# Binder substitutions against a Collimonas Sel1 repeat protein

The target is a Sel1 repeat family protein from Collimonas, possibly a single domain of it: MAADGGDGGANFVLGSMYEQGIEVDKDLTKAALWYSKGAELGFFMCQYNLSLLYTSGFGVPQDLVEAYKWAELAANSGPPDATTLRDFLKPRLSEVQRAKAERLVSDWQATHQKRKWQQL

The starting minibinder: MEIDEKDEKLLKKIRKALESTEFKRIFEGFIEYIINISKKGGDIEEAIEELKKSLREFAKRMYELLKEE

Co-folded model of the target and the binder:
Amino acid sequence: MAADGGDGGANFVLGSMYEQGIEVDKDLTKAALWYSKGAELGFFMCQYNLSLLYTSGFGVPQDLVEAYKWAELAANSGPPDATTLRDFLKPRLSEVQRAKAERLVSDWQATHQKRKWQQL
Amino acid sequence: MEIDEKDEKLLKKIRKALESTEFKRIFEGFIEYIINISKKGGDIEEAIEELKKSLREFAKRMYELLKEE
């Protein structure tokens, strides 16, 4: 039975339920899990919230490279103002870390752009 | 962390609820609200937090309706 359901909205709702303790015990590790599944589907609210968890180290070990990657992807997938977290993170990463994060963004976009192109 | 049966059951209920006319309209309204805030240059982070607050009431109603299954 597929756990992800294939719907970014459902992953966002479940992630938020675990993040806030809505009808389940609060569990930031599970929140990160469900946000990650929605983030891989391109749902910008999941990408944004996953970036916040990586920034803070809540539910996942802090990882500013992953945080920047997901913040950048959220900015590309969502509304223009979703750049605030990315811009906050940029000076907090080293040049090497920013280069790594940009490669991860490029790799992610190439994989998803390639899939869309193949569906034509 | 491993995905357990509880989470899979919850995810299915949420997805089914989001596909129903009543909950679909409510959730899409929240998404539309966030998009409109962005178009007007509003605070997206504040709008997302407002949506999370509203999800508390949505989850309670979803649980009540789905217990009748």

All structures and effects on binding described here are computed by a model, not measured.

## Helix 1 and the surface around target A10 and W34

The first design, K6Y/L11N/E45D, is disfavored by the calculation relative to the starting binder, which remains the current lead. Binder L11 rests against target A10, L14 and W34; asparagine keeps W34 and hydrogen-bonds to target N11, but gives up A10 and L14. The shorter D45 loses target Y48 and T84, and Y6 finds no lasting partner. Lost packing is a plausible cause.

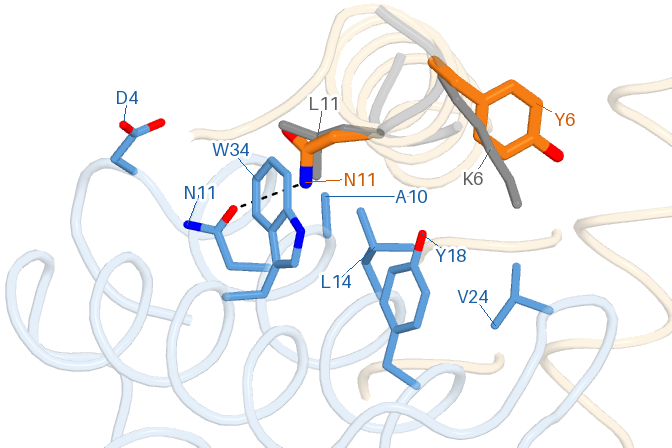
L11N and K6Y near target A10, N11, L14 and W34, with old side chains gray, new ones orange and target residues blue. Dashes in these pictures mark polar contacts in a single prediction; only those that persist from model to model count as bonds in the text.

With R15E/L18I/K53R, the calculation shows no real preference, and the lead stays. Binder I18 covers target G9 and A10 as leucine did, E15 settles against target A10, and R53, like the lysine, only grazes target Q20.

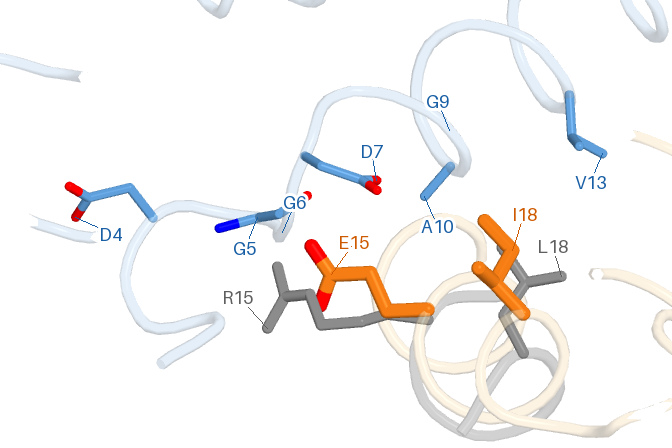
L18I and R15E beside target D7, G9 and A10.

The calculation disfavors L11M/R15K/S38R. Binder M11 retains leucine's partners and adds target N11, while K15 forms a salt bridge with target D7. In helix 2, R38 trades target P79 for A82, and elsewhere binder K52 loses its backbone hydrogen bond with target Q20. New contacts alone evidently do not ensure a better prediction.

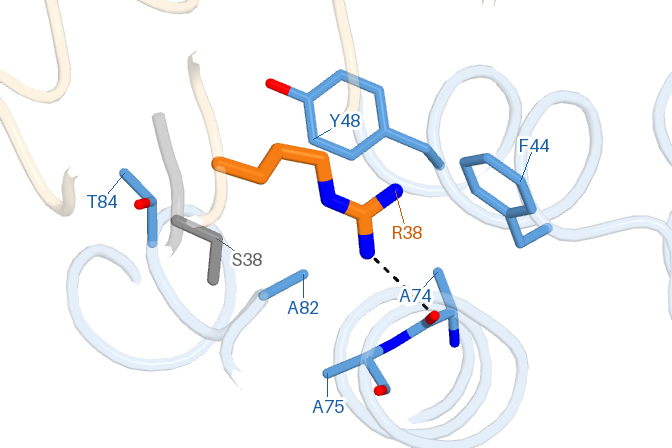
S38R near target F44, Y48 and A82.

L10E/I31K/K53R is strongly disfavored, and the model cannot place the binder reliably. In the lead, binder L10 lies against target L14 and binder I31 against target M45. Putting charges on these nonpolar contacts is a likelier cause than K53R, which appeared earlier in a neutral design.

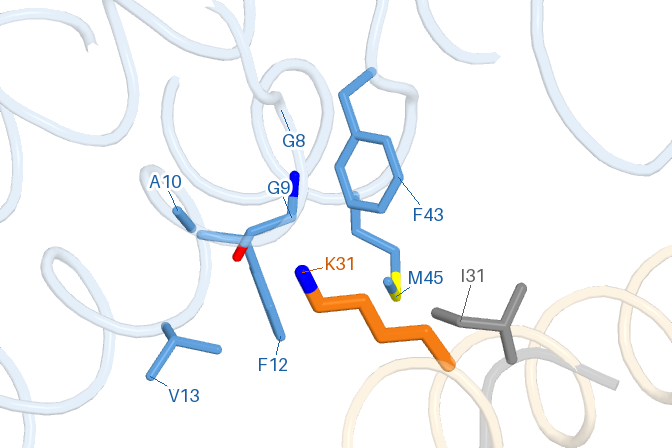
I31K near target F12, F43 and M45.

On its own, E8Y is also heavily disfavored, leaving the binding mode uncertain. Binder E8 in helix 1 has no persistent contact with the target, so the contacts do not explain this result.

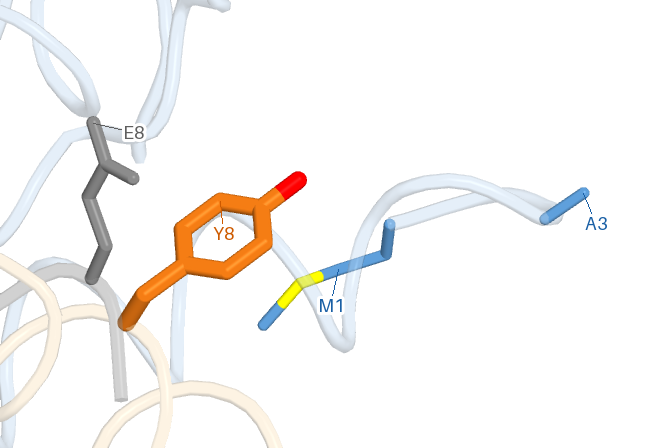
E8Y with target M1 and A3.

## Polar contacts and neighboring packing in helices 1 and 3

The calculation strongly disfavors D7W/K52H/K60N, which yields no dependable complex. Binder D7 normally hydrogen-bonds to target Y18 and pairs with target K30. Binder K52 forms a salt bridge with target E19 and hydrogen bonds with Q20 and N49, whereas binder K60 only brushes target E23. Removing two well-paired charges probably matters most, though their effects cannot be separated.

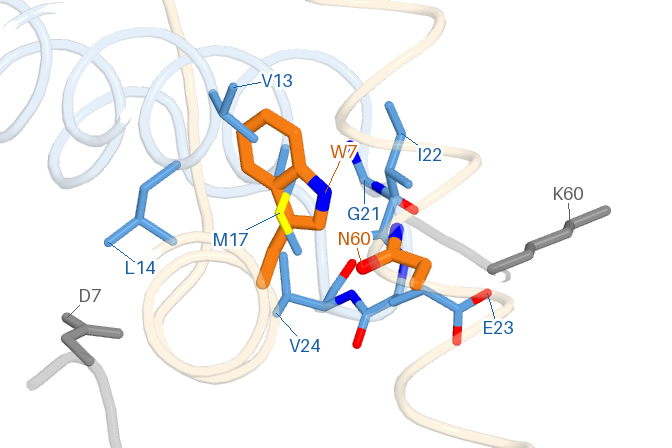
D7W and K60N, with target L14, M17, I22 and E23.

L10F/L18F/E45R is disfavored as well. Binder F10 moves from target L14 to M17 and V24, and F18 exchanges target A10 for V13. R45 hardly reaches target Y48 and loses T84. The larger side chains seem to redistribute the packing without improving it.

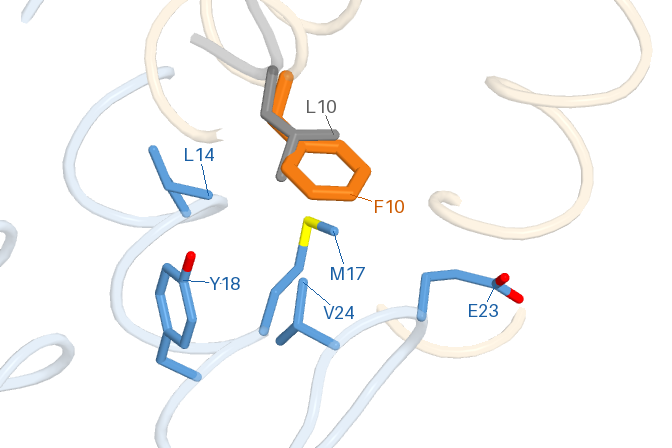
L10F among target L14, M17 and V24.

For L10M/I14Y/A59N, the result is strongly unfavorable, with no well-defined placement. All three substitutions alter nonpolar contacts: binder L10 with target L14, binder I14 with target A10, V13 and L14, and binder A59 with target M17. Tyrosine may be too bulky for its site, and asparagine too polar.

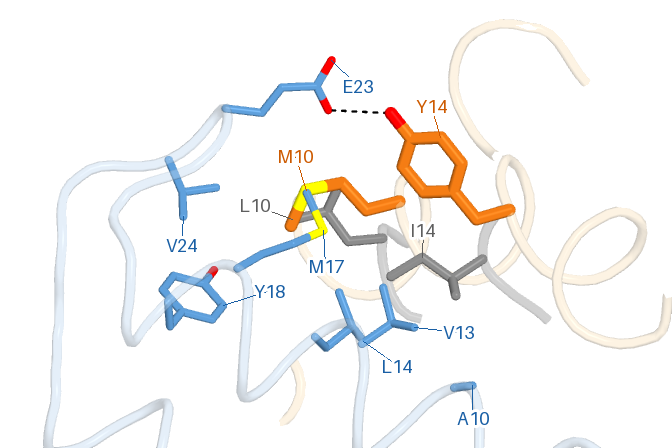
L10M and I14Y facing target A10, V13, L14 and M17.

## Binder position 11 and the surrounding interface

The single substitution L11I is favored by the calculation and becomes the current lead. Isoleucine touches the same target residues, A10, L14 and W34, while binder I31 gains contact with target F43. Branching closer to the backbone may give a snugger fit with no loss of hydrophobicity.

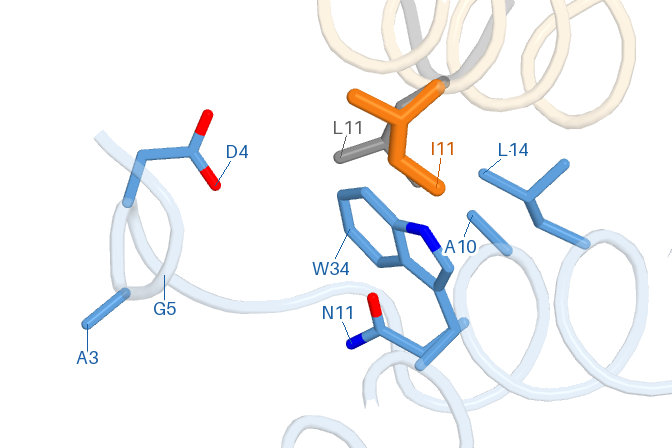
L11I against target A10, L14 and W34.

At the same position, I11T is strongly disfavored, and the prediction no longer settles on a complex. Threonine branches like isoleucine but is smaller and carries a hydroxyl. The patch formed by target A10, L14 and W34 therefore appears to need nonpolar bulk as well as shape.

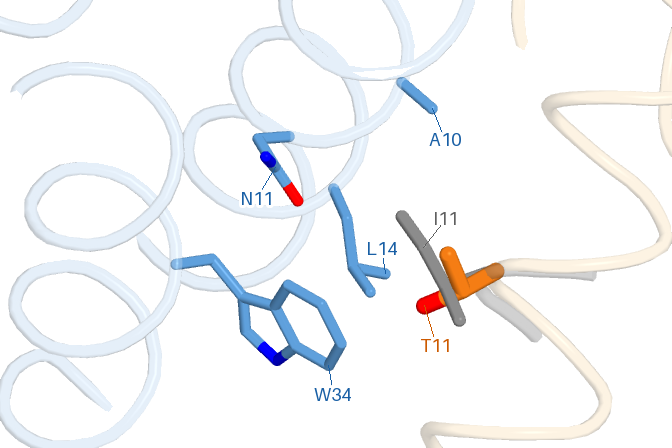
I11T beside target A10, N11, L14 and W34.

D7V/E45M/M62I is disfavored by a wide margin, again without a trustworthy pose. Valine cannot reproduce binder D7's bonds to target Y18 and K30, nor methionine the hydrogen bonds that binder E45 makes to target T84 in this lead. Binder M62 only skims target M17. This design and the one carrying D7W suggest that the aspartate matters, though neither isolates it.

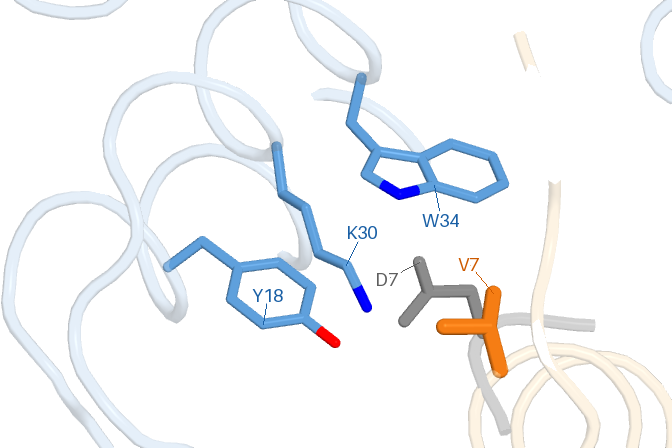
D7V near target Y18, K30 and W34.

The calculation weighs heavily against M1S/I11L/S38R. Binder residue 1 loses only a glancing contact with target L33, and L11 keeps isoleucine's partners, although it undoes a favored substitution. R38 leaves target P79 for Y48, and the binder shifts, pulling its I34 off target F44 and its I48 off target M45. The long arginine may contribute to that displacement.

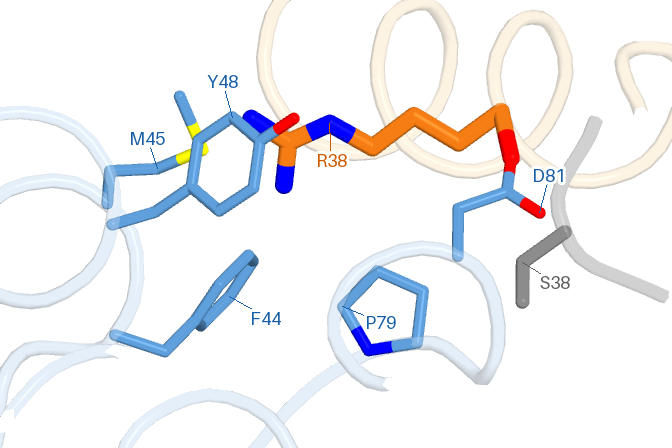
S38R among target F44, Y48, P79 and D81.

## Helix 3 and its neighbors, from target F12 to F88

I3V/I31M/K52Y is disfavored by the calculation. The smaller binder V3 keeps target W34 but loses K37, and M31 swaps target F43 for F44 as the binder moves. Y52 leans on target E19 without lysine's salt bridge or its hydrogen bonds to Q20 and N49. An uncharged ring probably suits this polar site poorly.

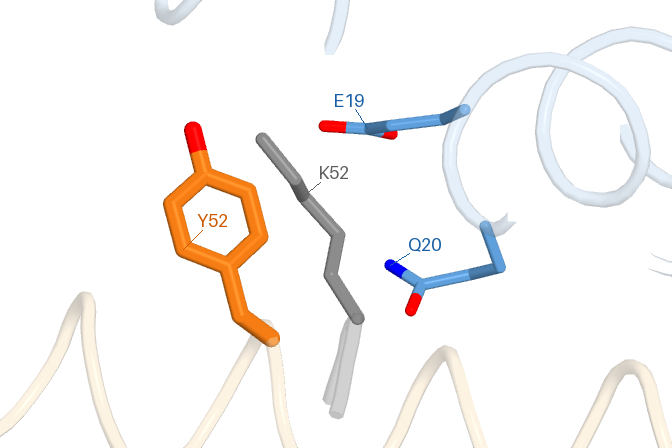
K52Y beside target E19 and Q20.

L18E/E45F/A47F is favored and takes over as the current lead, with I11 retained. Binder E18 gives up target G9 but hydrogen-bonds to the backbone of A10. F45 abandons target Y48 and T84 for F88, while F47 reaches target Y48 from a position where alanine had no lasting contact. The binder shifts, bringing its F23 onto target V13 and its F30 onto target F12. Aromatic packing may offset the lost bonds to T84, but no substitution can be credited individually.

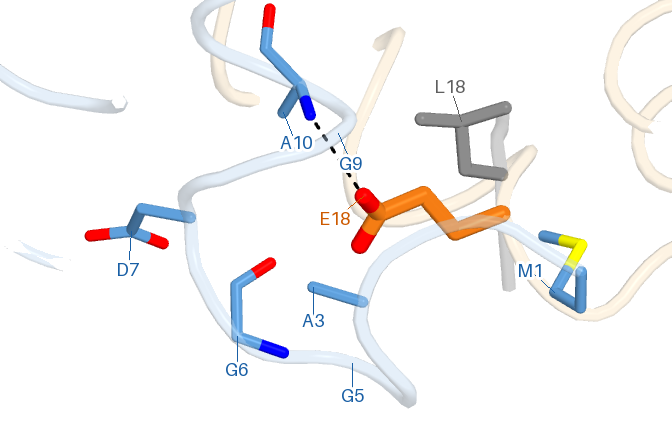
L18E near target G9 and A10.

The calculation strongly disfavors R15A/E19D/L51M. Alanine removes the salt bridge that binder R15 makes with target D7 in this lead, while binder residue 19 stays clear of the target. The binder docks differently, with M51 against target G9, V13 and F43, whereas leucine met Y48. Either the lost charge or the more flexible methionine could unsettle the arrangement.

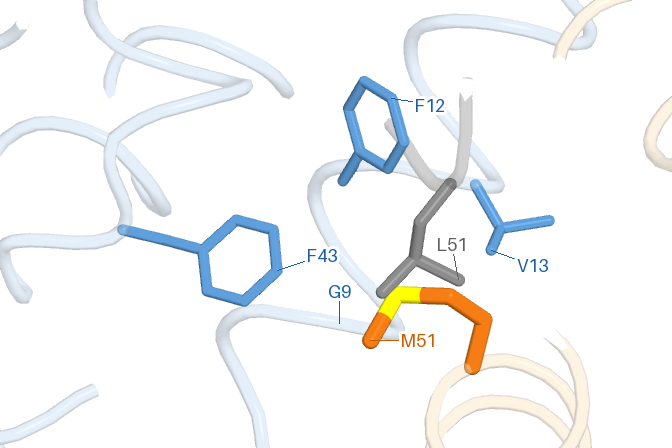
L51M with target G9, F12, V13 and F43.

F23W/I44L/L55Q is favored by the calculation and becomes the lead. Binder W23 stays on target V13, and L44 keeps target T84, L85 and F88. Q55 preserves leucine's packing against target F12 and S16 while adding hydrogen bonds to S16, Y35 and N49. An amide that satisfies these polar groups is an attractive explanation, although the three substitutions are only tested together.

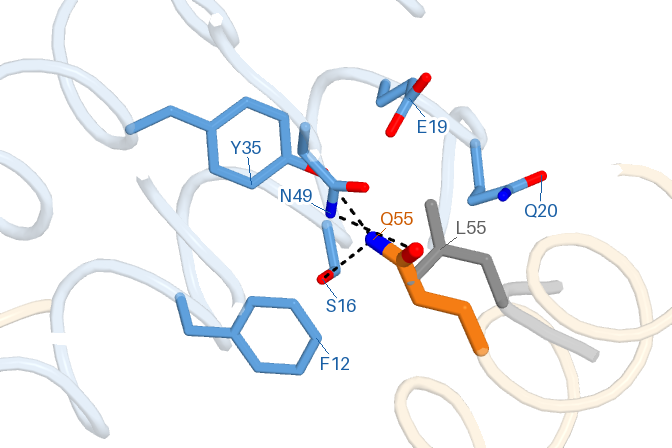
L55Q among target F12, S16, Y35 and N49.

## The interface as a whole

This last lead is the best design overall, carrying L11I/L18E/F23W/I44L/E45F/A47F/L55Q. The calculation favors it strongly over the starting binder and models its interface with confidence.

Its sequence: MEIDEKDEKLIKKIRKAEESTEWKRIFEGFIEYIINISKKGGDLFEFIEELKKSQREFAKRMYELLKEE

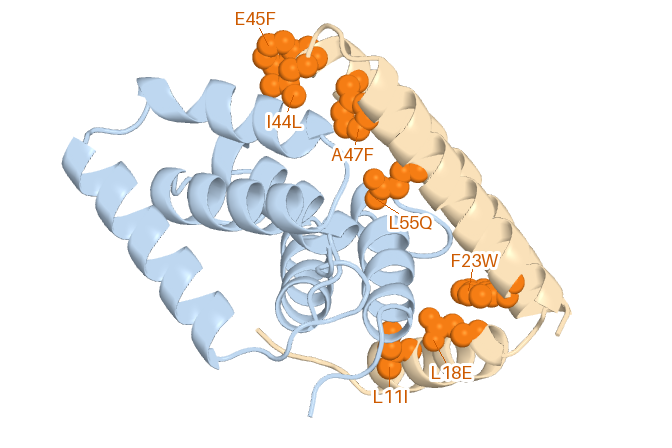
The final complex, with the target pale blue, the binder pale orange and side chains that differ from the start as orange spheres.

The predictions favor a broad hydrophobic face. In binder helix 1, L10, I11 and I14 cover the patch formed by target A10, V13, L14 and W34, with isoleucine preferred over leucine and threonine at position 11. Aromatic residues at binder positions 23, 27, 30 and 58 gather around target F12 and V13, and binder I31 meets target F43 and F44. In helix 3, binder L44, F45, F47 and L51 cover target M45, Y48, L85 and F88.

Polar side chains are favored where they have partners: binder D7 with target Y18 and K30, binder K52 with target E19 and N49, binder Q55 with target S16, Y35 and N49, and binder E18 with the backbone of target A10. Most of this evidence comes from combined substitutions.

The predictions argue against polar residues at binder position 11 and tyrosine at position 8. Less directly, they discourage charges at positions 10 and 31, tyrosine at 14, arginine at 38, and the replacement of binder D7 or K52.